Side-chain swaps in a nanobody against an archaeal ubiquitin-like protein

Target, an archaeal ubiquitin-like domain-containing protein: MTEFNIVIIQTTSGKEITMAVEPEFTIQSVLEVLMENLQLKDRFILSTEDNKILEPTLTIQDAGLTEGAKLLLIPDPTGGSA

Starting nanobody (VHH): QVQLQESGGGLVQAGDSLRLSCTTSGSISSFEIMGWFRQAPGEEREFGASIDRGGSTKYADSVKGRFTISRDNAKNTVYLQMNSLKAEDTAVYYCAARRTRYITDPDDFPYWGQGTQVTVSS

Predicted complex (target, then binder):
Amino acid sequence: MTEFNIVIIQTTSGKEITMAVEPEFTIQSVLEVLMENLQLKDRFILSTEDNKILEPTLTIQDAGLTEGAKLLLIPDPTGGSA
Amino acid sequence: QVQLQESGGGLVQAGDSLRLSCTTSGSISSFEIMGWFRQAPGEEREFGASIDRGGSTKYADSVKGRFTISRDNAKNTVYLQMNSLKAEDTAVYYCAARRTRYITDPDDFPYWGQGTQVTVSS
Repeated sequence: MTEFNIVIIQTTSGKEITMAVEPEFTIQSVLEVLMENLQLKDRFILSTEDNKILEPTLTIQDAGLTEGAKLLLIPDPTGGSA
Repeated sequence: QVQLQESGGGLVQAGDSLRLSCTTSGSISSFEIMGWFRQAPGEEREFGASIDRGGSTKYADSVKGRFTISRDNAKNTVYLQMNSLKAEDTAVYYCAARRTRYITDPDDFPYWGQGTQVTVSS
């Protein structure tokens, strides 16, 4: 089994959320799970702790994420026009 | 809209058993994880038990061996069988549900019921 845990930091609240992912999950899929579980209505993006924005089409593997990786869940500054 | 309704609470004596039920309205079939939490007066809400769609369970140490969570997917109902009740089990018991198995924090649920009071007198 290739499933492992990452940590999502919701920047609006400081809340940390542990999430199981697989290498083939896309960043978009991760975002969809988070938005439903946190009941979020606006658009959000994920970034690394050093502020590298992760494009939604990347996989977990493409982004180089491994067990215990921390990502920031940030409101999308563009207001969802992409 | 998802609503969770708890039932089965009440006043019992120490040593008694009680069974709580939680039934959802709407589209419950998509919930992966369901659980029970409790909150005593003046205390933080604490995890009690959870069960996934496949029947795998988790329990807090304070209730392990005394409480049993079970799930009837056909009836959209989760149960909490509480045996050997103690005064310290007195609390409001809340049902909770989550649609995804991928959020693993045991306290992080988007859907909650209004709670049912359980009071255990000595």

The site on the target comprised a helix (Val33, Glu36, Asn37, Leu38), strands (Asn5 and Lys15 through Ala20) and loops (Glu3, Glu22, Phe25, Gln39). The nanobody met it with its CDR3 loop. All structures and binding effects here were computed, and none was measured in a laboratory.

Each mutant was built from, and compared with, the best design so far, called the incumbent. Swapped residues belong to the binder, lie in CDR3 unless noted, and are numbered sequentially rather than by an antibody scheme.

1. The first mutant combined Tyr102His and Ile103Phe. Tyr102 had rested against the target's Met19, Ala20 and Phe25, with a backbone hydrogen bond to Ala20, while Ile103 touched Ile17, Met19, Val33 and Asn37. Predicted binding after these swaps was greatly reduced. No reliable pose emerged; the largely hydrophobic patch may have suited neither a polar histidine nor a bulkier phenylalanine, though one could have been enough.

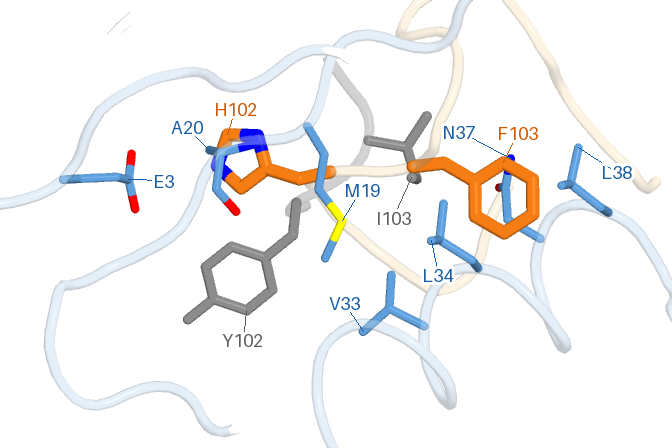
Tyr102His and Ile103Phe laid onto the incumbent's pose near the target's Met19, Ala20 and Val33, with old side chains gray, new ones orange and target residues blue. Only one of the repeated predictions is pictured each time, with dashes for its possible hydrogen bonds; the text counts only contacts that most of the models share.

2. Arg101Gly was paired with Ile103Phe. Arg101 had formed salt bridges with the target's Glu3 and Glu22, and Ile103 lay between strand and helix. With these swaps, binding was expected to fall steeply. The binder could not be placed with confidence. Glycine removes the charge and loosens the backbone, but the phenylalanine may also have contributed.

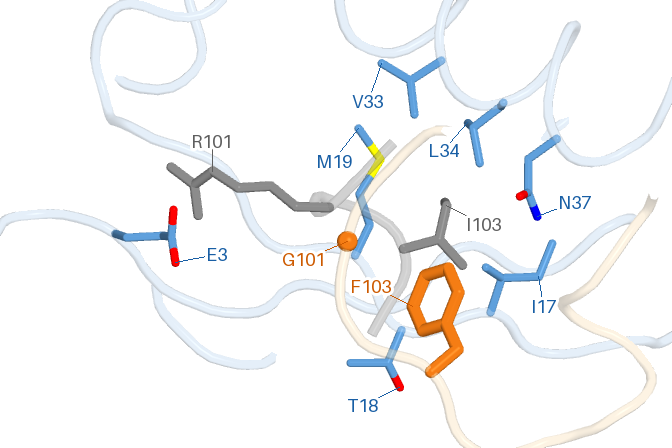
Arg101Gly and Ile103Phe laid onto the incumbent's pose near the target's Glu3, Met19 and Val33.

3. Asp108Val replaced an aspartate that made a salt bridge with the target's Lys15 and a hydrogen bond with Asn37. The predicted effect on affinity was beneficial, and this mutant became the incumbent. Val108 nestled against Asn37, while the binder's Tyr102 lost touch with Met19. Burying a charge costs favorable interactions with water, so a small hydrophobic group may have been the better bargain.

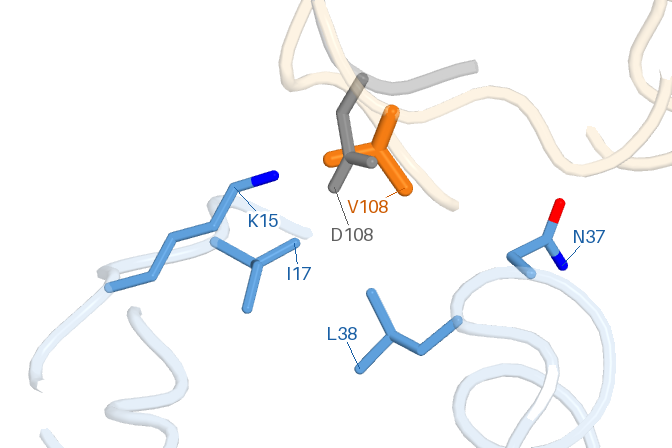
Asp108Val beside the target's Lys15, Ile17, Asn37 and Leu38.

4. Tyr102Phe came with Asp105Glu. In the incumbent, Tyr102 contacted the target's Ala20 and Phe25 and hydrogen-bonded to Glu22, while Asp105 leaned on Ile17. Modelled binding was much weaker afterwards, with no trustworthy pose. Either the missing hydroxyl or the longer acid could have disturbed the fit.

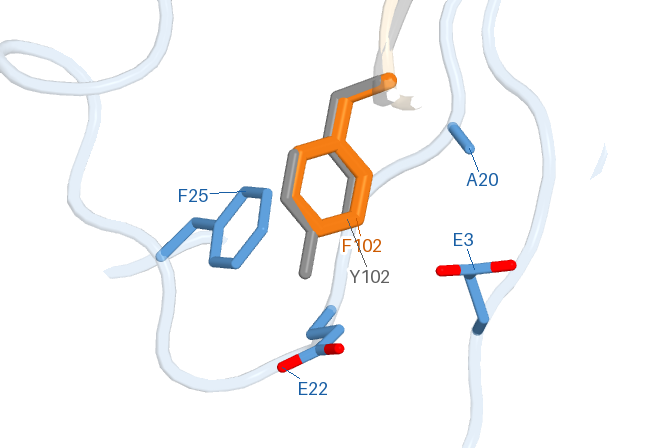
Tyr102Phe near the target's Glu3, Ala20, Glu22 and Phe25.

5. Arg101Ser was tested alone, at the arginine that paired with the target's Glu3 and Glu22. Binding was predicted to go down. Ser101 kept no lasting contact with the target, probably because a short, neutral side chain could neither reach nor complement these acidic loops.

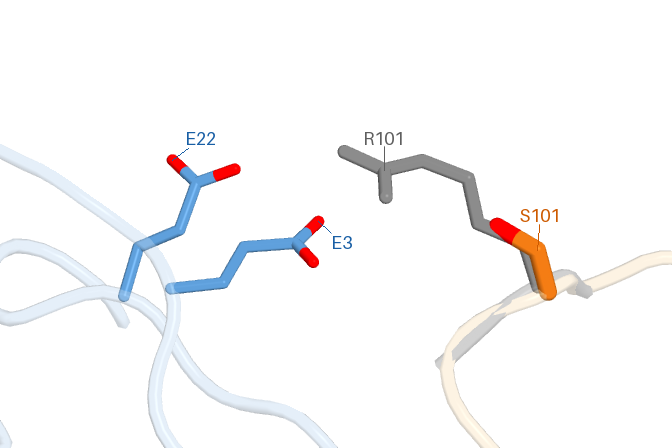
Arg101Ser opposite the target's Glu3 and Glu22.

6. Arg101Lys changed the same arginine, and Pro110Thr replaced a proline seated against the target's Asn37 and Gln39. The expected effect on affinity was strongly detrimental, and the pose was uncertain. Lysine keeps the charge but lacks arginine's broad hydrogen-bonding group, and threonine lacks proline's rigidity. Either might have mattered.

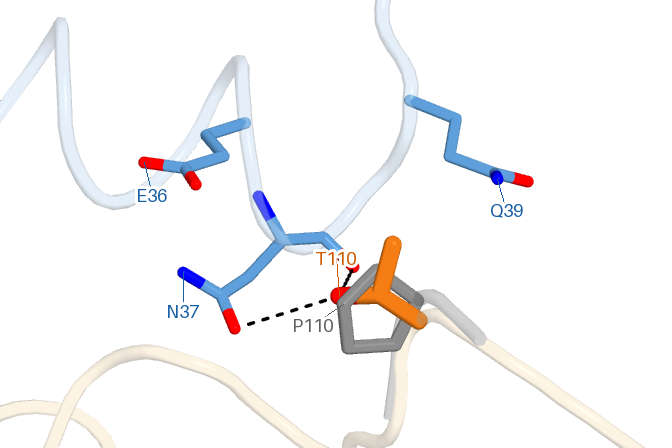
Pro110Thr beside the target's Glu36, Asn37 and Gln39.

7. Thr100Tyr and Phe109Ser altered residues that only grazed the target, Thr100 at Val33 and Asn37, and Phe109 at Asn37. Computed binding dropped sharply, and no dependable pose was found. Such light contacts explain little, though tyrosine may have crowded the helix, or Phe109 may have supported the loop.

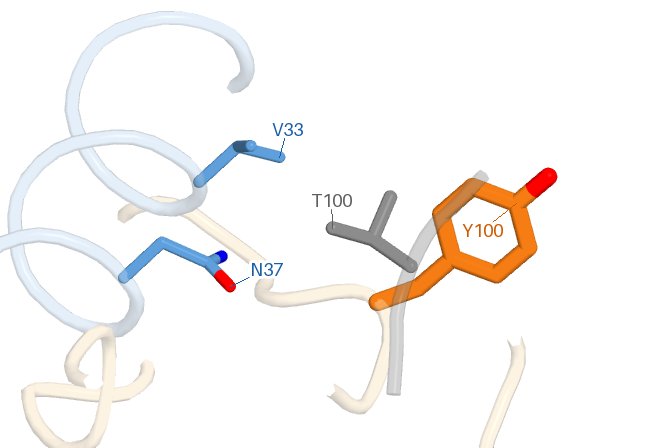
Thr100Tyr laid onto the incumbent's pose near the target's Val33 and Asn37.

8. Ile28Leu, in CDR1, accompanied Thr104Ile. Ile28 had no persistent target contact, whereas Thr104 hydrogen-bonded to the backbone of the target's Thr18 through both its main chain and its side chain. With these swaps, binding was predicted to go up, and both entered the incumbent. Leu28 stayed clear of the target, while Ile104 kept the main-chain bond and lay across Thr18, Met19 and Ala20. Isoleucine is branched like threonine and suits strands, so its added hydrophobic surface was a plausible cause, although neither swap was tested alone.

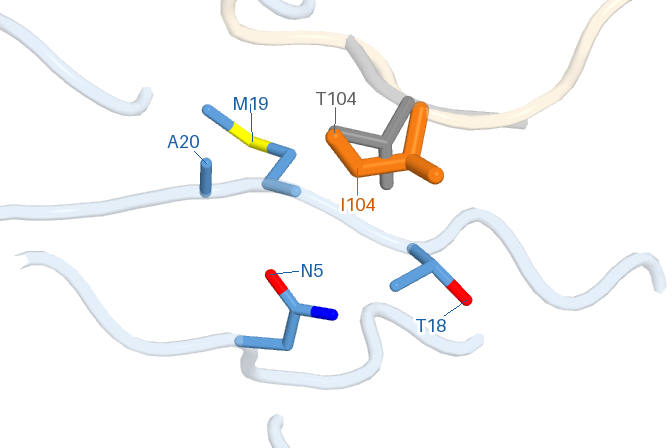
Thr104Ile beside the target's Asn5, Thr18, Met19 and Ala20.

9. Arg99Tyr was combined with Pro106Leu. Arg99 had a salt bridge with the target's Glu36, and Pro106 had no regular partner. The modelled effect on affinity was favorable, making this the incumbent. Tyr99 only brushed Glu36 and Leu106 stayed off the target, but the binder's Asp107 gained a salt bridge with Lys15. Meanwhile, its Ile103 lost contact with Met19, and Ile104 with Met19 and Ala20. The loop may have resettled, but neither swap could be credited separately.

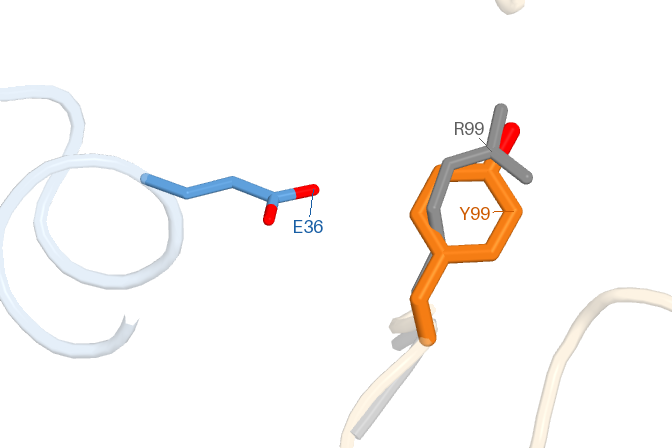
Arg99Tyr next to the target's Glu36.

10. Arg98Trp and Thr100Gln replaced an arginine that skimmed the target's Asn37 and a threonine that now pressed against Val33. Predicted binding was far weaker, with no convincing pose. Both new side chains were bulkier and may have fitted poorly beside the helix.

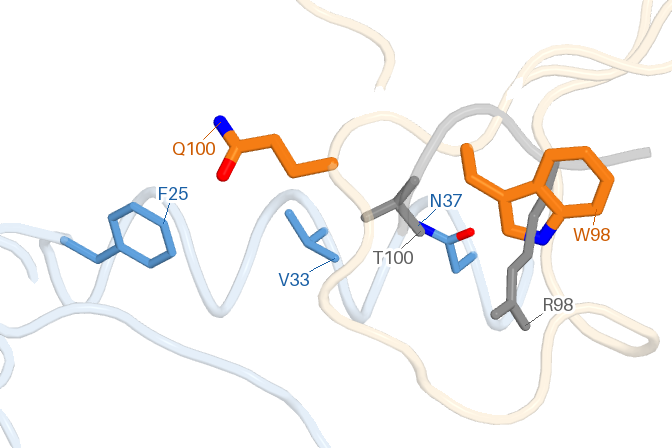
Arg98Trp and Thr100Gln near the target's Phe25, Val33 and Asn37.

11. Arg101Tyr was paired with Ile104Ser. Arg101 at this point formed a salt bridge with the target's Glu3, and Ile104 lay against Thr18, bonded to its backbone. Binding was expected to go down heavily. The complex could not be modelled reliably, perhaps because a charge pair and a hydrophobic contact were given up together.

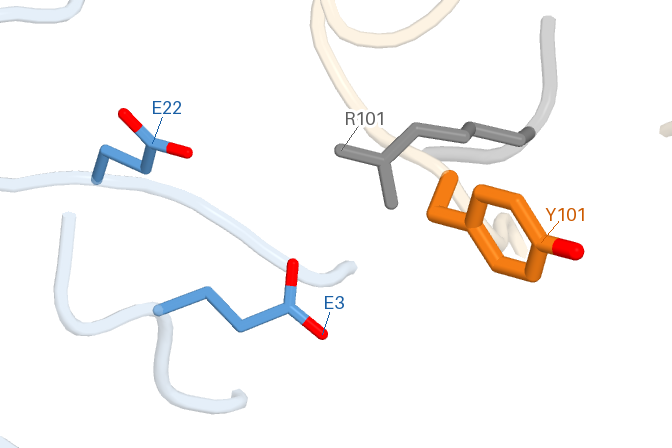
Arg101Tyr opposite the target's Glu3 and Glu22.

12. Tyr111Met replaced a tyrosine that both hydrogen-bonded to the target's Glu36 and rested against it. The computed effect on affinity was severely detrimental. Met111 held no stable contact, and new ones from the binder's Ile104 to Met19 and Pro110 to Gln39 did not compensate. Glu36 apparently benefited from a ring and a hydroxyl, which methionine cannot supply.

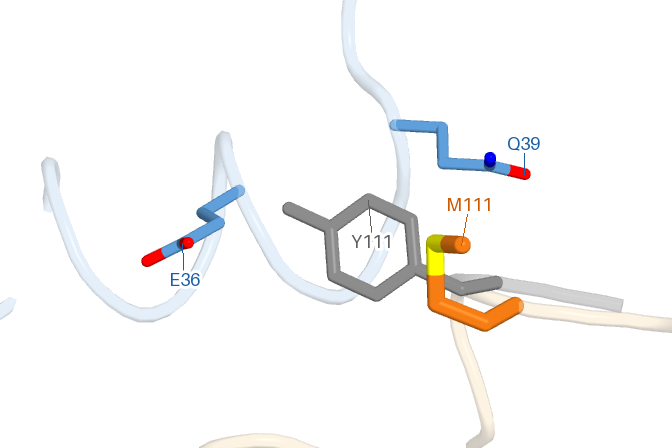
Tyr111Met near the target's Glu36 and Gln39.

13. Arg98Tyr changed only the arginine that lightly touched the target's Asn37. Modelled binding was greatly reduced, and the pose was unresolved. So faint a contact did not explain this. Arg98 may have helped shape CDR3, or an aromatic ring may not have fitted there, either of which would also agree with the earlier tryptophan mutant.

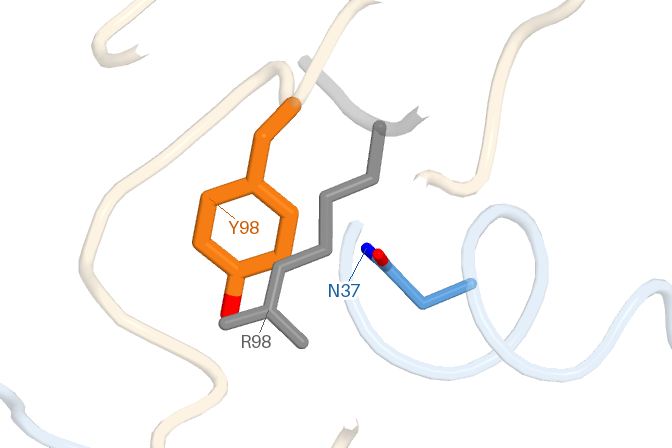
Arg98Tyr near the target's Asn37.

14. Tyr99Trp and Tyr102Trp enlarged the rings that grazed the target's Glu36 and lay against Ala20 and Phe25, respectively. Binding was predicted to fall a long way. Yet Trp99 still brushed Glu36, Trp102 kept the earlier contacts and added Glu3 and Glu22, and the binder's Ile104 regained Met19. The contacts did not account for the loss, a reminder that touching more need not mean fitting better.

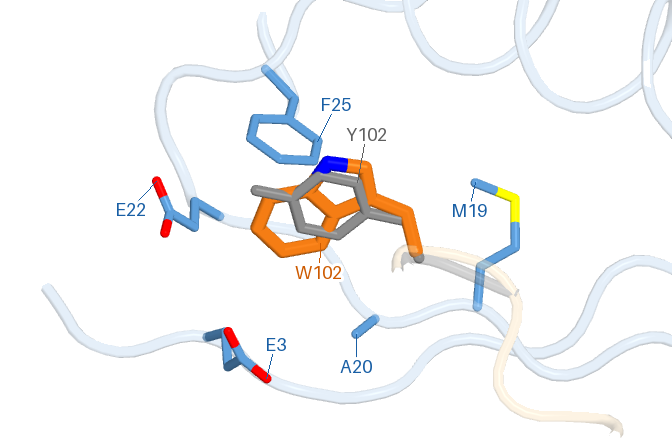
Tyr102Trp among the target's Glu3, Met19, Ala20, Glu22 and Phe25.

15. Tyr99Val shortened a residue whose only target contact was a light one with Glu36. The expected effect on affinity was very unfavorable. Val99 no longer engaged the target, and the binder's Tyr111 stopped resting against Glu36. Tyr99 may therefore have acted indirectly, by holding Tyr111 in position.

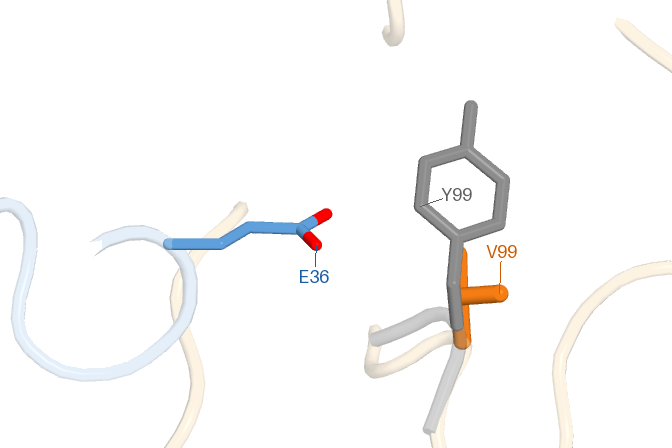
Tyr99Val near the target's Glu36.

16. Tyr99Asp was combined with Pro110Tyr. Tyr99 had skimmed the target's Glu36, and Pro110 sat against Asn37 and Gln39. Computed binding was much reduced, with no credible pose. Aspartate could have repelled Glu36, and tyrosine could have crowded the end of the helix.

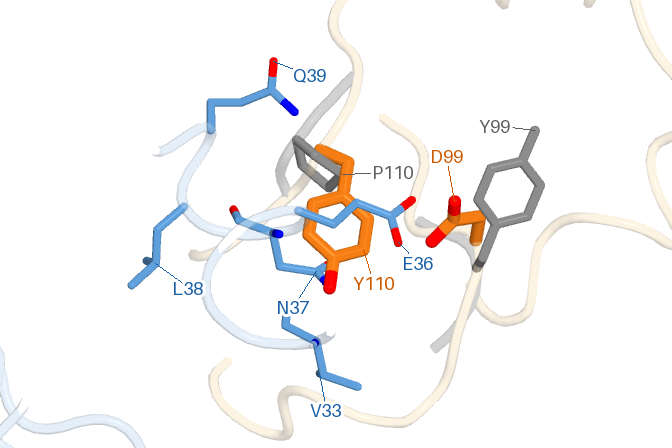
Tyr99Asp and Pro110Tyr laid onto the incumbent's pose near the target's Glu36, Asn37 and Gln39.

17. Tyr102Val and Tyr111Asn replaced the tyrosines facing the target's Ala20 and Phe25 on one side and Glu36 on the other. With these swaps, binding was predicted to drop steeply. The binder's placement became uncertain, plausibly because both smaller residues left target surface uncovered.

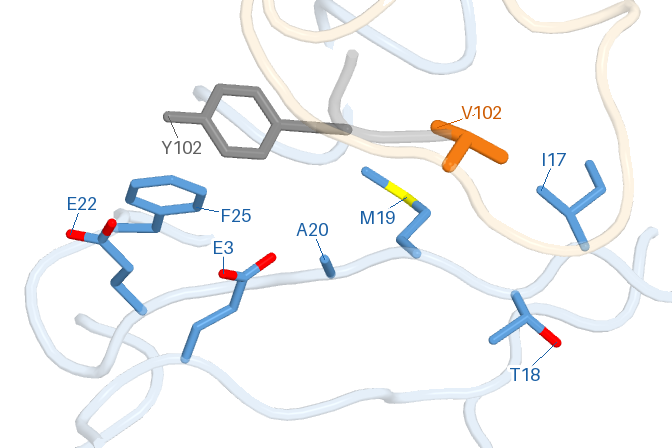
Tyr102Val near the target's Met19, Ala20, Glu22 and Phe25.

18. Tyr99Arg restored the original residue in place of the ring grazing the target's Glu36, and Pro110Ala trimmed the proline against Asn37 and Gln39. The predicted effect on affinity was detrimental. Arg99 only brushed Glu36, without its former salt bridge. Ala110 touched Glu36 and Asn37, and both it and the binder's Phe109 made backbone hydrogen bonds to Gln39. These gains apparently did not offset losing the aromatic ring, the proline's stiffness, or both.

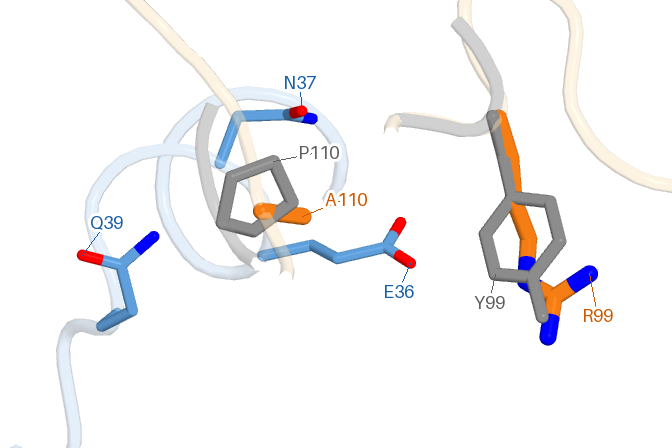
Tyr99Arg and Pro110Ala near the target's Glu36, Asn37 and Gln39.

The best design overall was mutant 9, carrying Ile28Leu, Arg99Tyr, Thr104Ile, Pro106Leu and Asp108Val. It was predicted to bind far better than the starting nanobody, and its interface was modelled with confidence.

Final nanobody: QVQLQESGGGLVQAGDSLRLSCTTSGSLSSFEIMGWFRQAPGEEREFGASIDRGGSTKYADSVKGRFTISRDNAKNTVYLQMNSLKAEDTAVYYCAARYTRYIIDLDVFPYWGQGTQVTVSS

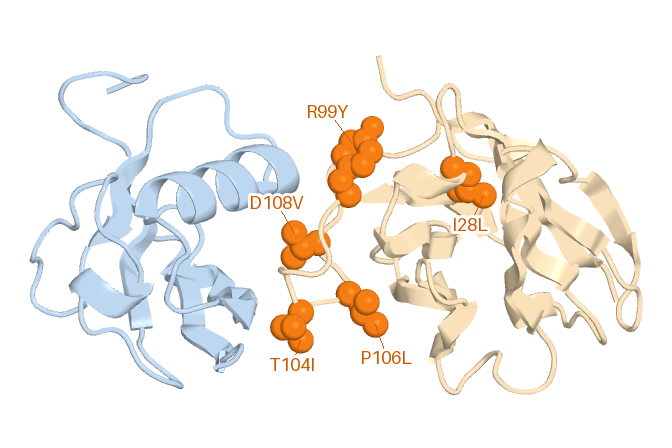
The whole final complex, with the target pale blue, the binder pale orange and the side chains that differ from the start as orange spheres.

For this target, the predictions favored a CDR3 that paired with the exposed strand while covering the neighboring helix. Along the strand, binder positions 102 and 104 supplied backbone hydrogen bonds to the target's Ala20 and Thr18, with tyrosine at 102 reaching Phe25 and a branched hydrophobic residue at 104. Asp105 also bonded to the Thr18 backbone and touched Ile17. Complementary charges flanked this region, with the binder's Arg101 facing Glu3 and its Asp107 facing Lys15.

Against the helix, the favored design placed compact Thr100 and Ile103 on the target's Val33, and Ile103, Val108 and Pro110 on Asn37, with the proline extending to Gln39. The binder's Tyr111 engaged Glu36, possibly supported by Tyr99.

Single swaps argued against aspartate at 108, serine at 101, methionine at 111, valine at 99 and tyrosine at 98. Larger residues at 100 or 103, and any replacement at 102 or 110, also fared poorly in the predictions, but only in paired swaps, so those cautions are less certain.